# A nanobody against the helical face of a sigma-54 interaction domain

The surface we are looking at was built from helices, with isoleucine, tyrosine and methionine side chains lying beside a charged stretch of arginines and a glutamate. It belonged to our target, a sigma-54 factor interaction domain-containing protein from Bacteroidota.

The target sequence: MNDRKEDIPDRIQTFLEDISNIYKAKKKTIQKEAIELLQKHSWTGNIRELRNVVERLVIMSESTITPEDVKKYL

The starting nanobody, 118 residues long: EVQLLESGGGEVQPGGSLRLSCAASGFTISDVFMHWYRQAPGKQREWVSTIDTQGFLAYAESVKGRFTISRDNAKNTLYLQMSSLRAEDTAVYYCARLDYGGRITMVWGQGTLVTVKP

Every complex here was modelled, and every binding outcome was predicted rather than measured. Numbering runs sequentially along each chain, with no antibody scheme.

The nanobody's CDR1 and CDR2 loops gathered around the target's R56, I59 and M60, with binder H35 reaching to target Y23. CDR3 covered the target's I22, Y23 and R51. A script chose the edits, and each step was made on the running best.

## CDR2 and the surface around target R56

We began with Q54R and L57T, both in CDR2. Q54 had rested against the target's R56, while L57 only grazed its M60. With the running best as reference, predicted binding came out about equivalent, and neither edit was kept. The new arginine hydrogen-bonded to the backbone of target L74 but brought its positive charge close to target R56, so gain and cost may have cancelled.

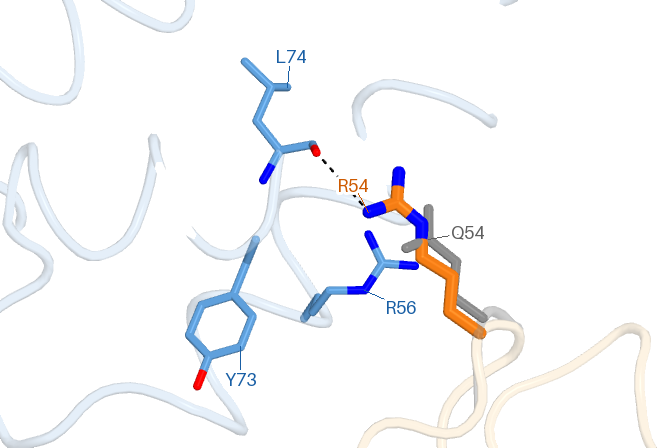
Q54R beside target R56, Y73 and L74, with the old side chain gray, the new one orange and target residues blue. Dashes in these pictures mark polar contacts in a single prediction; the description keeps to bonds found in a majority of the models.

The next step paired F56R with I104P in CDR3. Binder F56 had lain against the target's R56, M60 and Y73, and I104 against its I22. In predicted binding, the advantage went to the running best. The variant could not be placed reliably. Arginine facing arginine might repel, and proline might distort the loop, but the two effects were not separated.

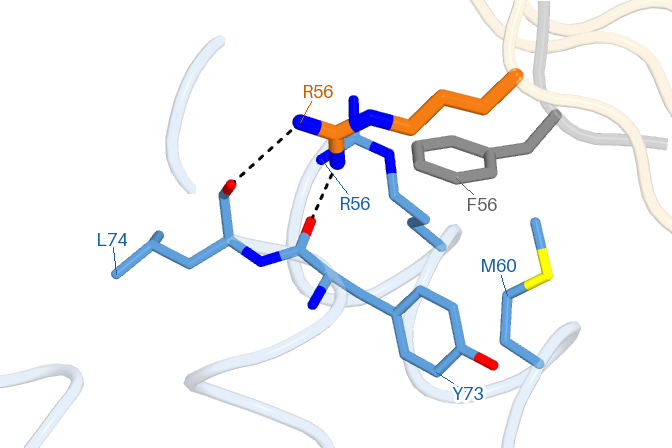
Binder edit F56R among target R56, M60, Y73 and L74.

F56Y alone added a hydroxyl to the ring that met target R56, M60 and Y73. It yielded a binder expected to grip about as firmly as the running best, so phenylalanine stayed. Tyrosine retained the packing on target R56 and Y73, though not on M60, suggesting that either ring could serve here.

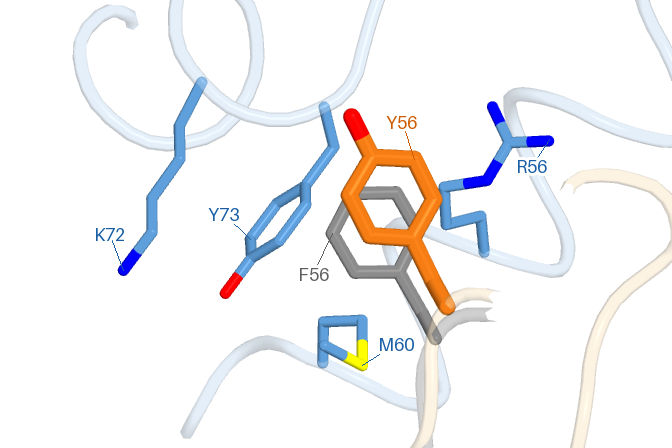
Binder edit F56Y with target R56, M60, K72 and Y73.

Binding was then evaluated for D52S, which replaced the CDR2 aspartate that formed a salt bridge with target R56. The edit was predicted to hurt. No dependable bound arrangement emerged, but a short, neutral serine presumably could not replace a carboxylate's attraction to arginine.

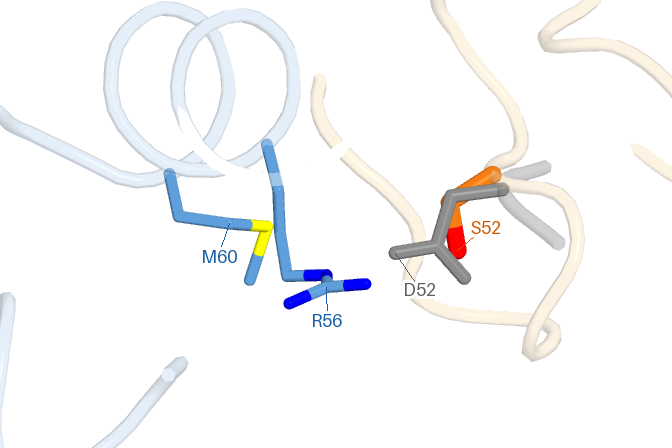
D52S near the target's R56 and M60.

F33Q and D52Y came together. In CDR1, F33 had nestled against the target's N52, E55, R56 and I59, while D52 held the salt bridge. Against the running best, the computed result was far worse. The model left the complex unresolved; losing both a broad aromatic contact and a charge pair was a plausible cause.

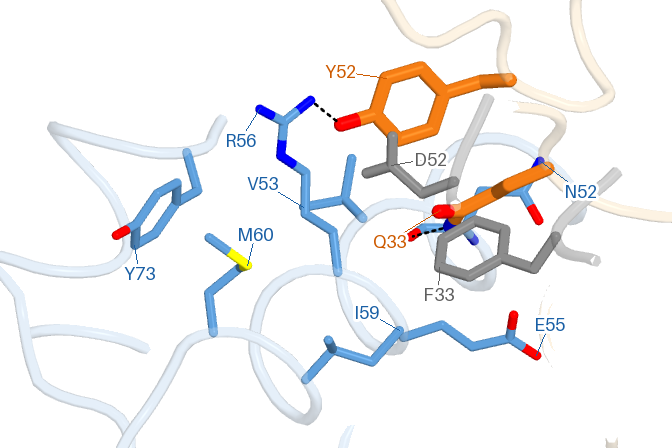
F33Q and D52Y facing target N52, E55, R56, I59 and M60.

## CDR3 over target I22, Y23 and R51

Binding was evaluated for L98V, which shortened a CDR3 side chain that leaned on target I22. It helped predicted binding greatly, and this variant became the running best. Valine kept the contact with I22 and also packed against target Y23. A smaller residue thus touched more, perhaps because its compact, branched shape let the loop settle against this hydrophobic patch.

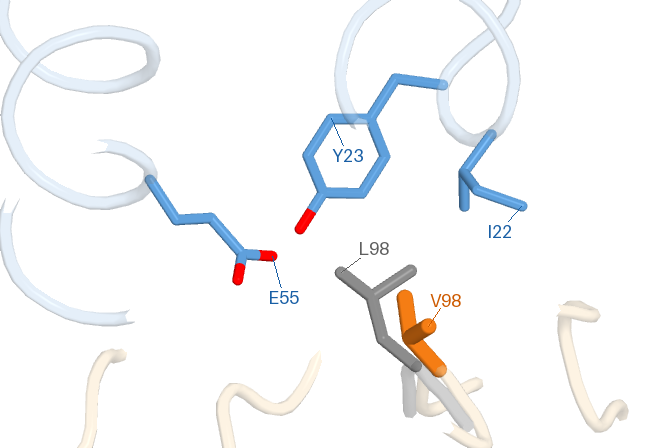
L98V with the target's I22, Y23 and E55.

V98K then put lysine in place of that valine on target I22 and Y23. It yielded a binder predicted to grip far less firmly than the running best. There was no trustworthy pose to inspect, but a long, charged side chain would probably be costly to bury on a mostly nonpolar surface.

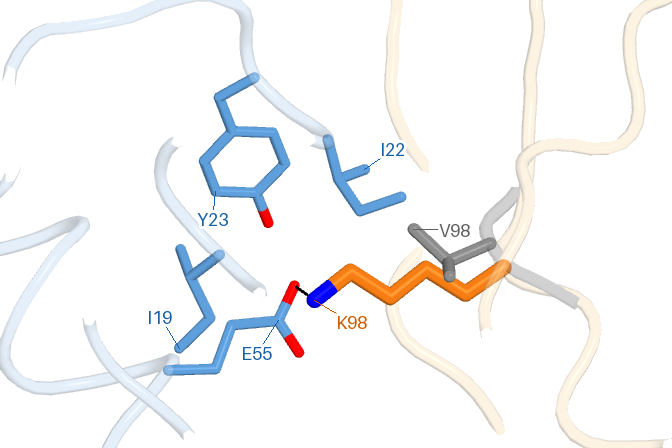
V98K beside target I19, I22, Y23 and E55.

Another step combined V98M, at the same spot on target I22 and Y23, with Y100Q. Binder Y100 had lain along target R51 and hydrogen-bonded to target E55. When binding was computed, the pair hurt badly. With the binder's placement uncertain, we could suspect methionine's length or the missing ring, without singling out either.

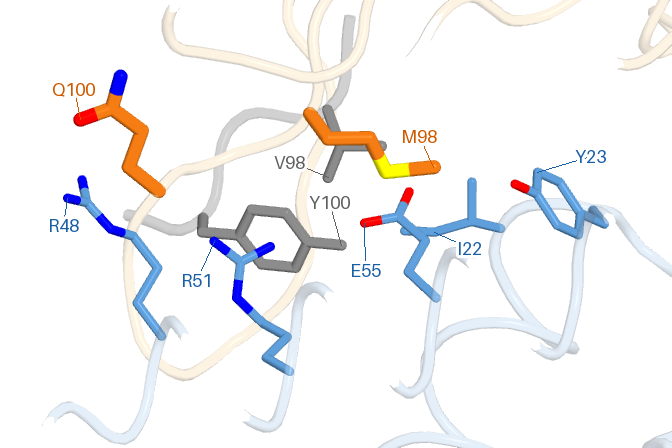
V98M and Y100Q with target I22, Y23, R48, R51 and E55.

Y100M changed only the tyrosine that met target R51 and E55. Taking the running best as reference, the prediction was far worse. Here too, no convincing complex formed in the model. A flat ring can lie against arginine's flat, charged end, and a flexible methionine was probably a poor substitute.

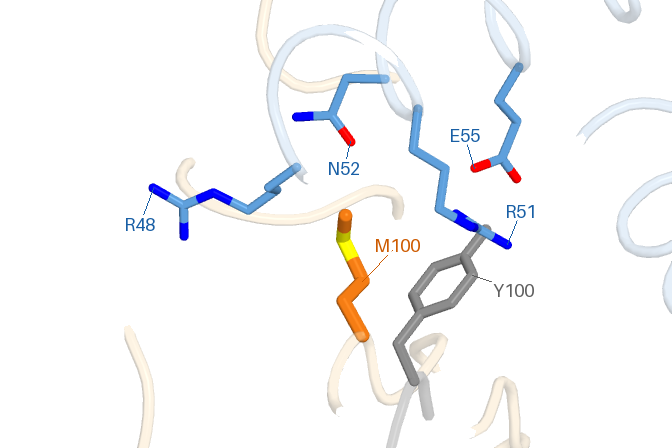
Y100M near target R48, R51, N52 and E55.

## The two flanks, at target M60 and R51

Back in CDR2, Q54V and A58L replaced the glutamine on target R56 and an alanine that just brushed target I59 and M60. Versus the variant, the running best had a large predicted advantage. Leucine packed against I59 and M60, but valine scarcely reached the target arginine, and binder T50 lost its contact with I59. The leucine may have crowded its neighbours, although the valine could have shared the blame.

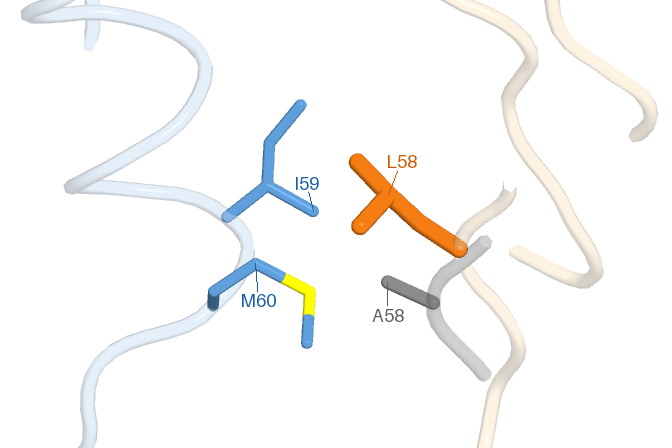
A58L against the target's I59 and M60.

L57H and Y100L changed a residue at the fringe of target M60 and the tyrosine on target R51 and E55. They yielded a binder modelled to hold far less firmly than the running best. Histidine remained peripheral, while leucine packed on target R48 and R51 without the bond to E55. Elsewhere, binder A58 gained packing on target I59, but binder F33 lost it, H35 lost its hydrogen bond to target Y23, and D52 its packing on target R56. The whole binder may have shifted.

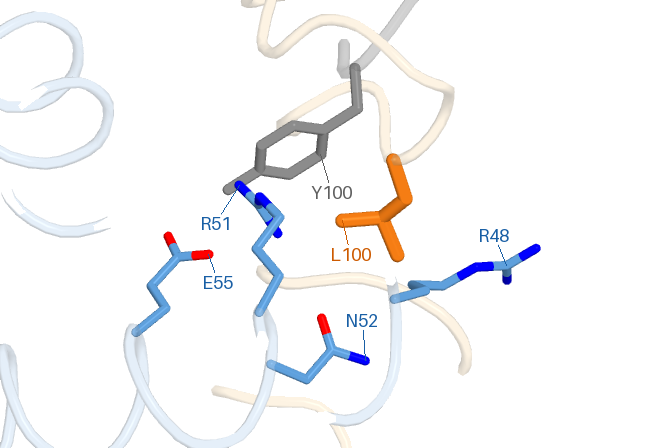
Y100L with target R48, R51, N52 and E55.

Binding was next evaluated for Y100W with T105K, replacing that same tyrosine and a CDR3 threonine that skimmed target I22. The pair was predicted to help, and both edits entered the running best. Tryptophan packed on target R51 with no hydrogen bond to E55, and lysine hardly touched I22. This suggested that an aromatic face mattered more than the hydroxyl, though neither edit could be credited alone.

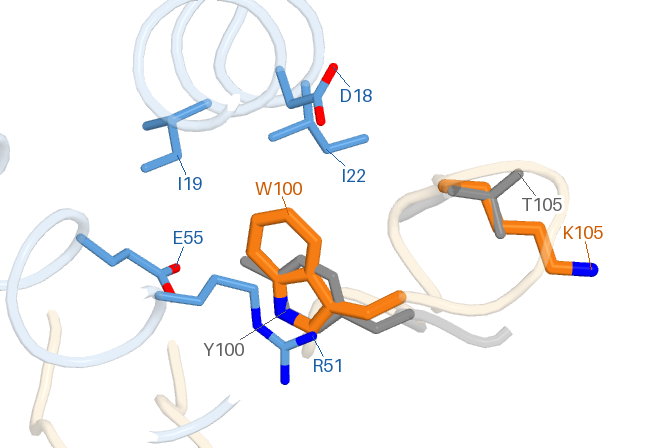
Y100W and T105K with target D18, I19, I22, R51 and E55.

## The side chains enclosing target R56

D52Q put a neutral amide where aspartate had both packed against target R56 and paired with its charge. Relative to the running best, predicted binding was far worse. Glutamine still touched the arginine and hydrogen-bonded to it, and binder Q54 exchanged its own packing there for a hydrogen bond. Apparently, neutral hydrogen bonds could not stand in for the salt bridge.

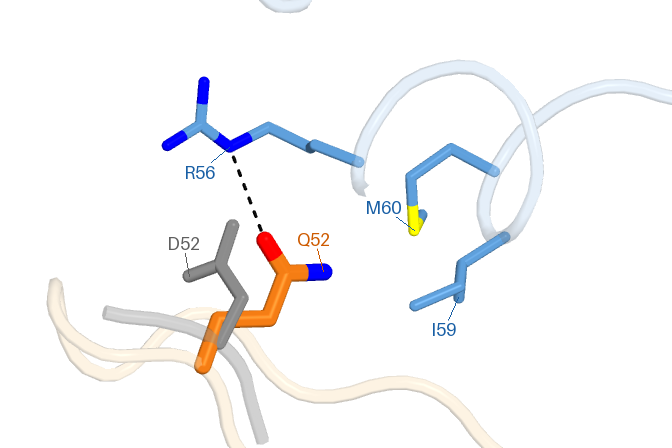
D52Q beside target R56, I59 and M60.

Q54W enlarged the nearby glutamine that rested on target R56. Between this variant and the running best, the computed advantage lay with the running best. Tryptophan kept that contact and added packing on target L74, so the contacts alone did not explain the loss.

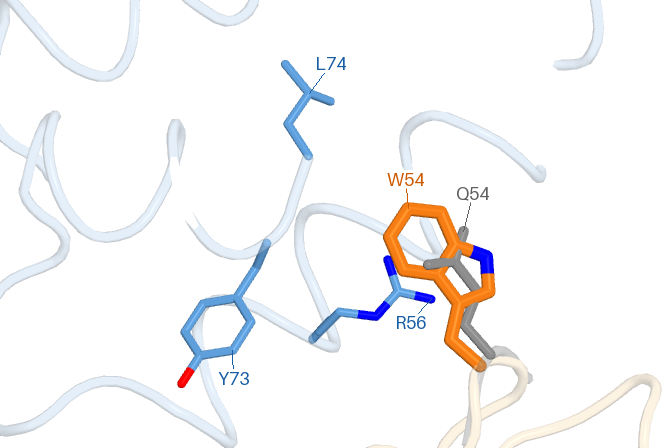
Q54W with target R56, Y73 and L74.

F33Y added a hydroxyl to the ring seated on target N52, E55, R56 and I59. The resulting binder was expected to grip far less firmly than the running best. Yet the packing remained, and tyrosine added hydrogen bonds to the target backbone at N52 and R56. Nothing in those contacts accounted for the drop; possibly, stripping water from the hydroxyl cost more than the bonds repaid.

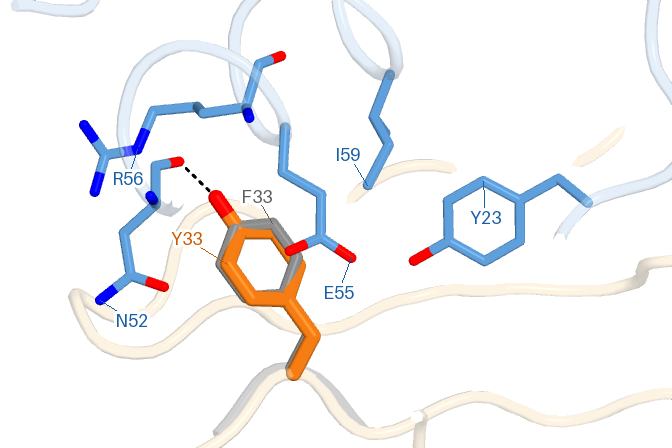
F33Y among target Y23, N52, E55, R56 and I59.

## Across the face, from target Y23 to M60

Binding was evaluated for M106W, at a CDR3 methionine that by now lay on target I22 and Y23. The edit helped in the prediction and was carried into the running best. Tryptophan preserved that packing and hydrogen-bonded to the backbone of I22. Binder W100 also reached target I19, while binder H35 and T50 lost their packing on target Y23 and I59, respectively. The indole probably suited this site by offering a broad nonpolar face together with a hydrogen-bond donor.

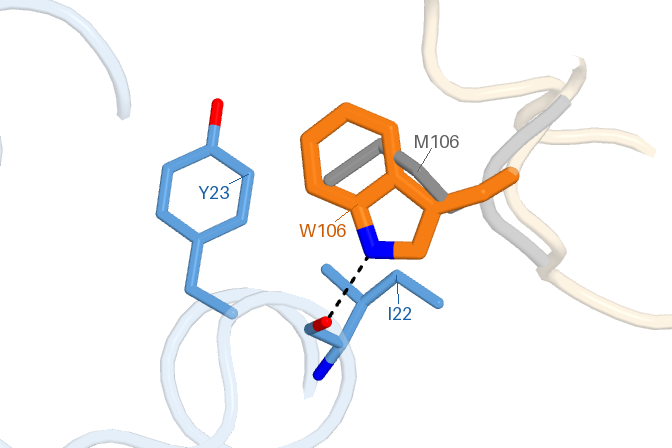
M106W against the target's I22 and Y23.

F33W and F56Y altered the ring on target N52, E55, R56 and I59 and the ring on target R56, M60 and Y73. Compared with the running best, the modelled outcome was far worse, and no reliable geometry was found. Since F56Y had been tolerated in an earlier background, the likelier cause was a tryptophan too bulky for position 33.

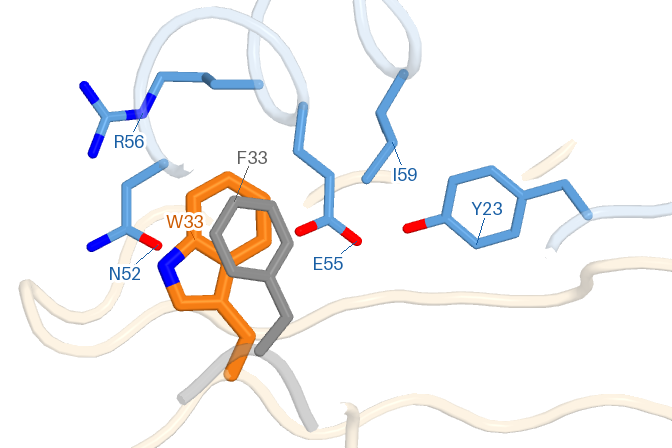
F33W with target Y23, N52, E55, R56 and I59.

D52E lengthened the acid paired with target R56, while W100D replaced the ring on target I19 and R51. The predicted advantage went heavily to the running best. The variant had no well-defined pose. Losing the ring fitted the other results at position 100, even with an acid offered to R51, so glutamate's own effect at position 52 remained unknown.

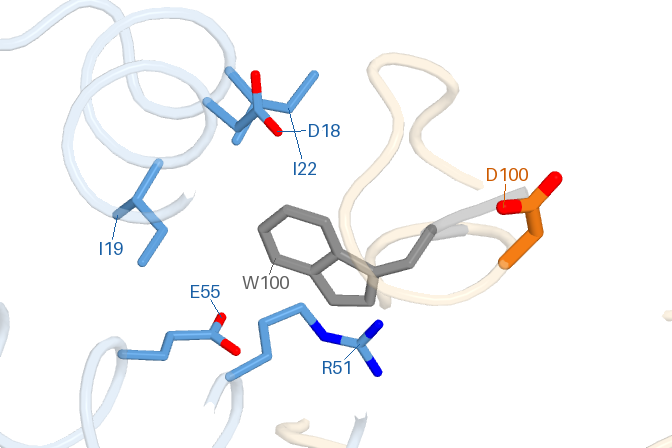
W100D, laid onto the earlier design's pose, with target D18, I19, I22, R51 and E55.

A58W placed a large ring where a CDR2 methyl group had touched target M60. It yielded a binder predicted to grip less firmly than the running best, so alanine stayed. Tryptophan packed on target R56, I59 and M60, and binder W100 gained target D18 and I22. The added contacts did not explain the result, though the earlier variant containing A58L also hinted that room here was limited.

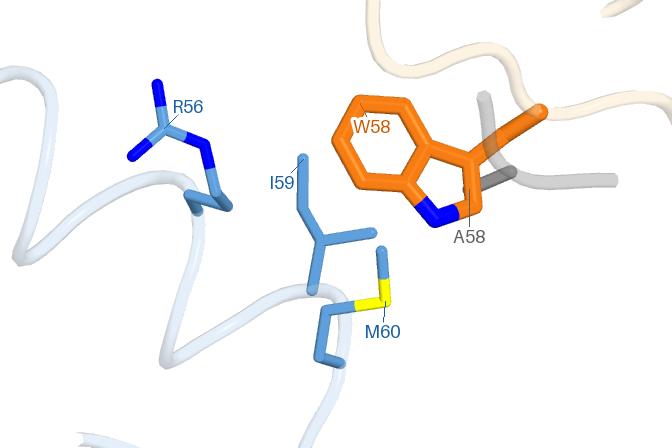
A58W beside target R56, I59 and M60.

## The whole interface

The best design overall carried L98V, Y100W, T105K and M106W. It was predicted to bind far better than the start, and its interface was modelled with confidence.

Its sequence: EVQLLESGGGEVQPGGSLRLSCAASGFTISDVFMHWYRQAPGKQREWVSTIDTQGFLAYAESVKGRFTISRDNAKNTLYLQMSSLRAEDTAVYYCARVDWGGRIKWVWGQGTLVTVKP

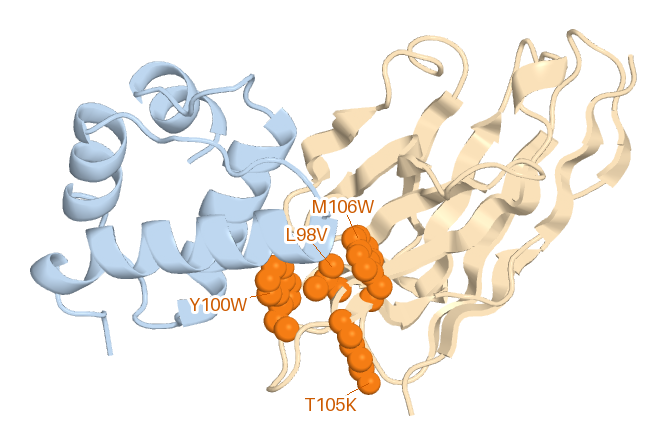
The final complex, with the target pale blue, the binder pale orange and side chains that differ from the start as orange spheres.

So what did this target want? Around its R56, the predictions favored aspartate at binder position 52 for the salt bridge and phenylalanine at 33, where even an added hydroxyl was costly. Binder position 56 accepted phenylalanine or tyrosine against target Y73. Nothing tried improved on glutamine at 54 or the small alanine at 58.

Over the target's I19, I22, Y23 and R51, the predictions favored a hydrophobic CDR3: compact valine at 98, an aromatic ring at 100, and tryptophan at 106 to pack and bond to the target backbone. Binder I104 remained against target D18 and I22. Tryptophan at 100 arrived with the peripheral K105, whose own contribution was never isolated.

The predictions argued against neutralizing binder position 52, putting lysine at 98, removing the ring at 100, or placing bulky rings at 33, 54 and 58. Several variants gained contacts and still fared worse in the models, so the thing to seek on this surface was a side chain whose size, shape and charge fitted its site.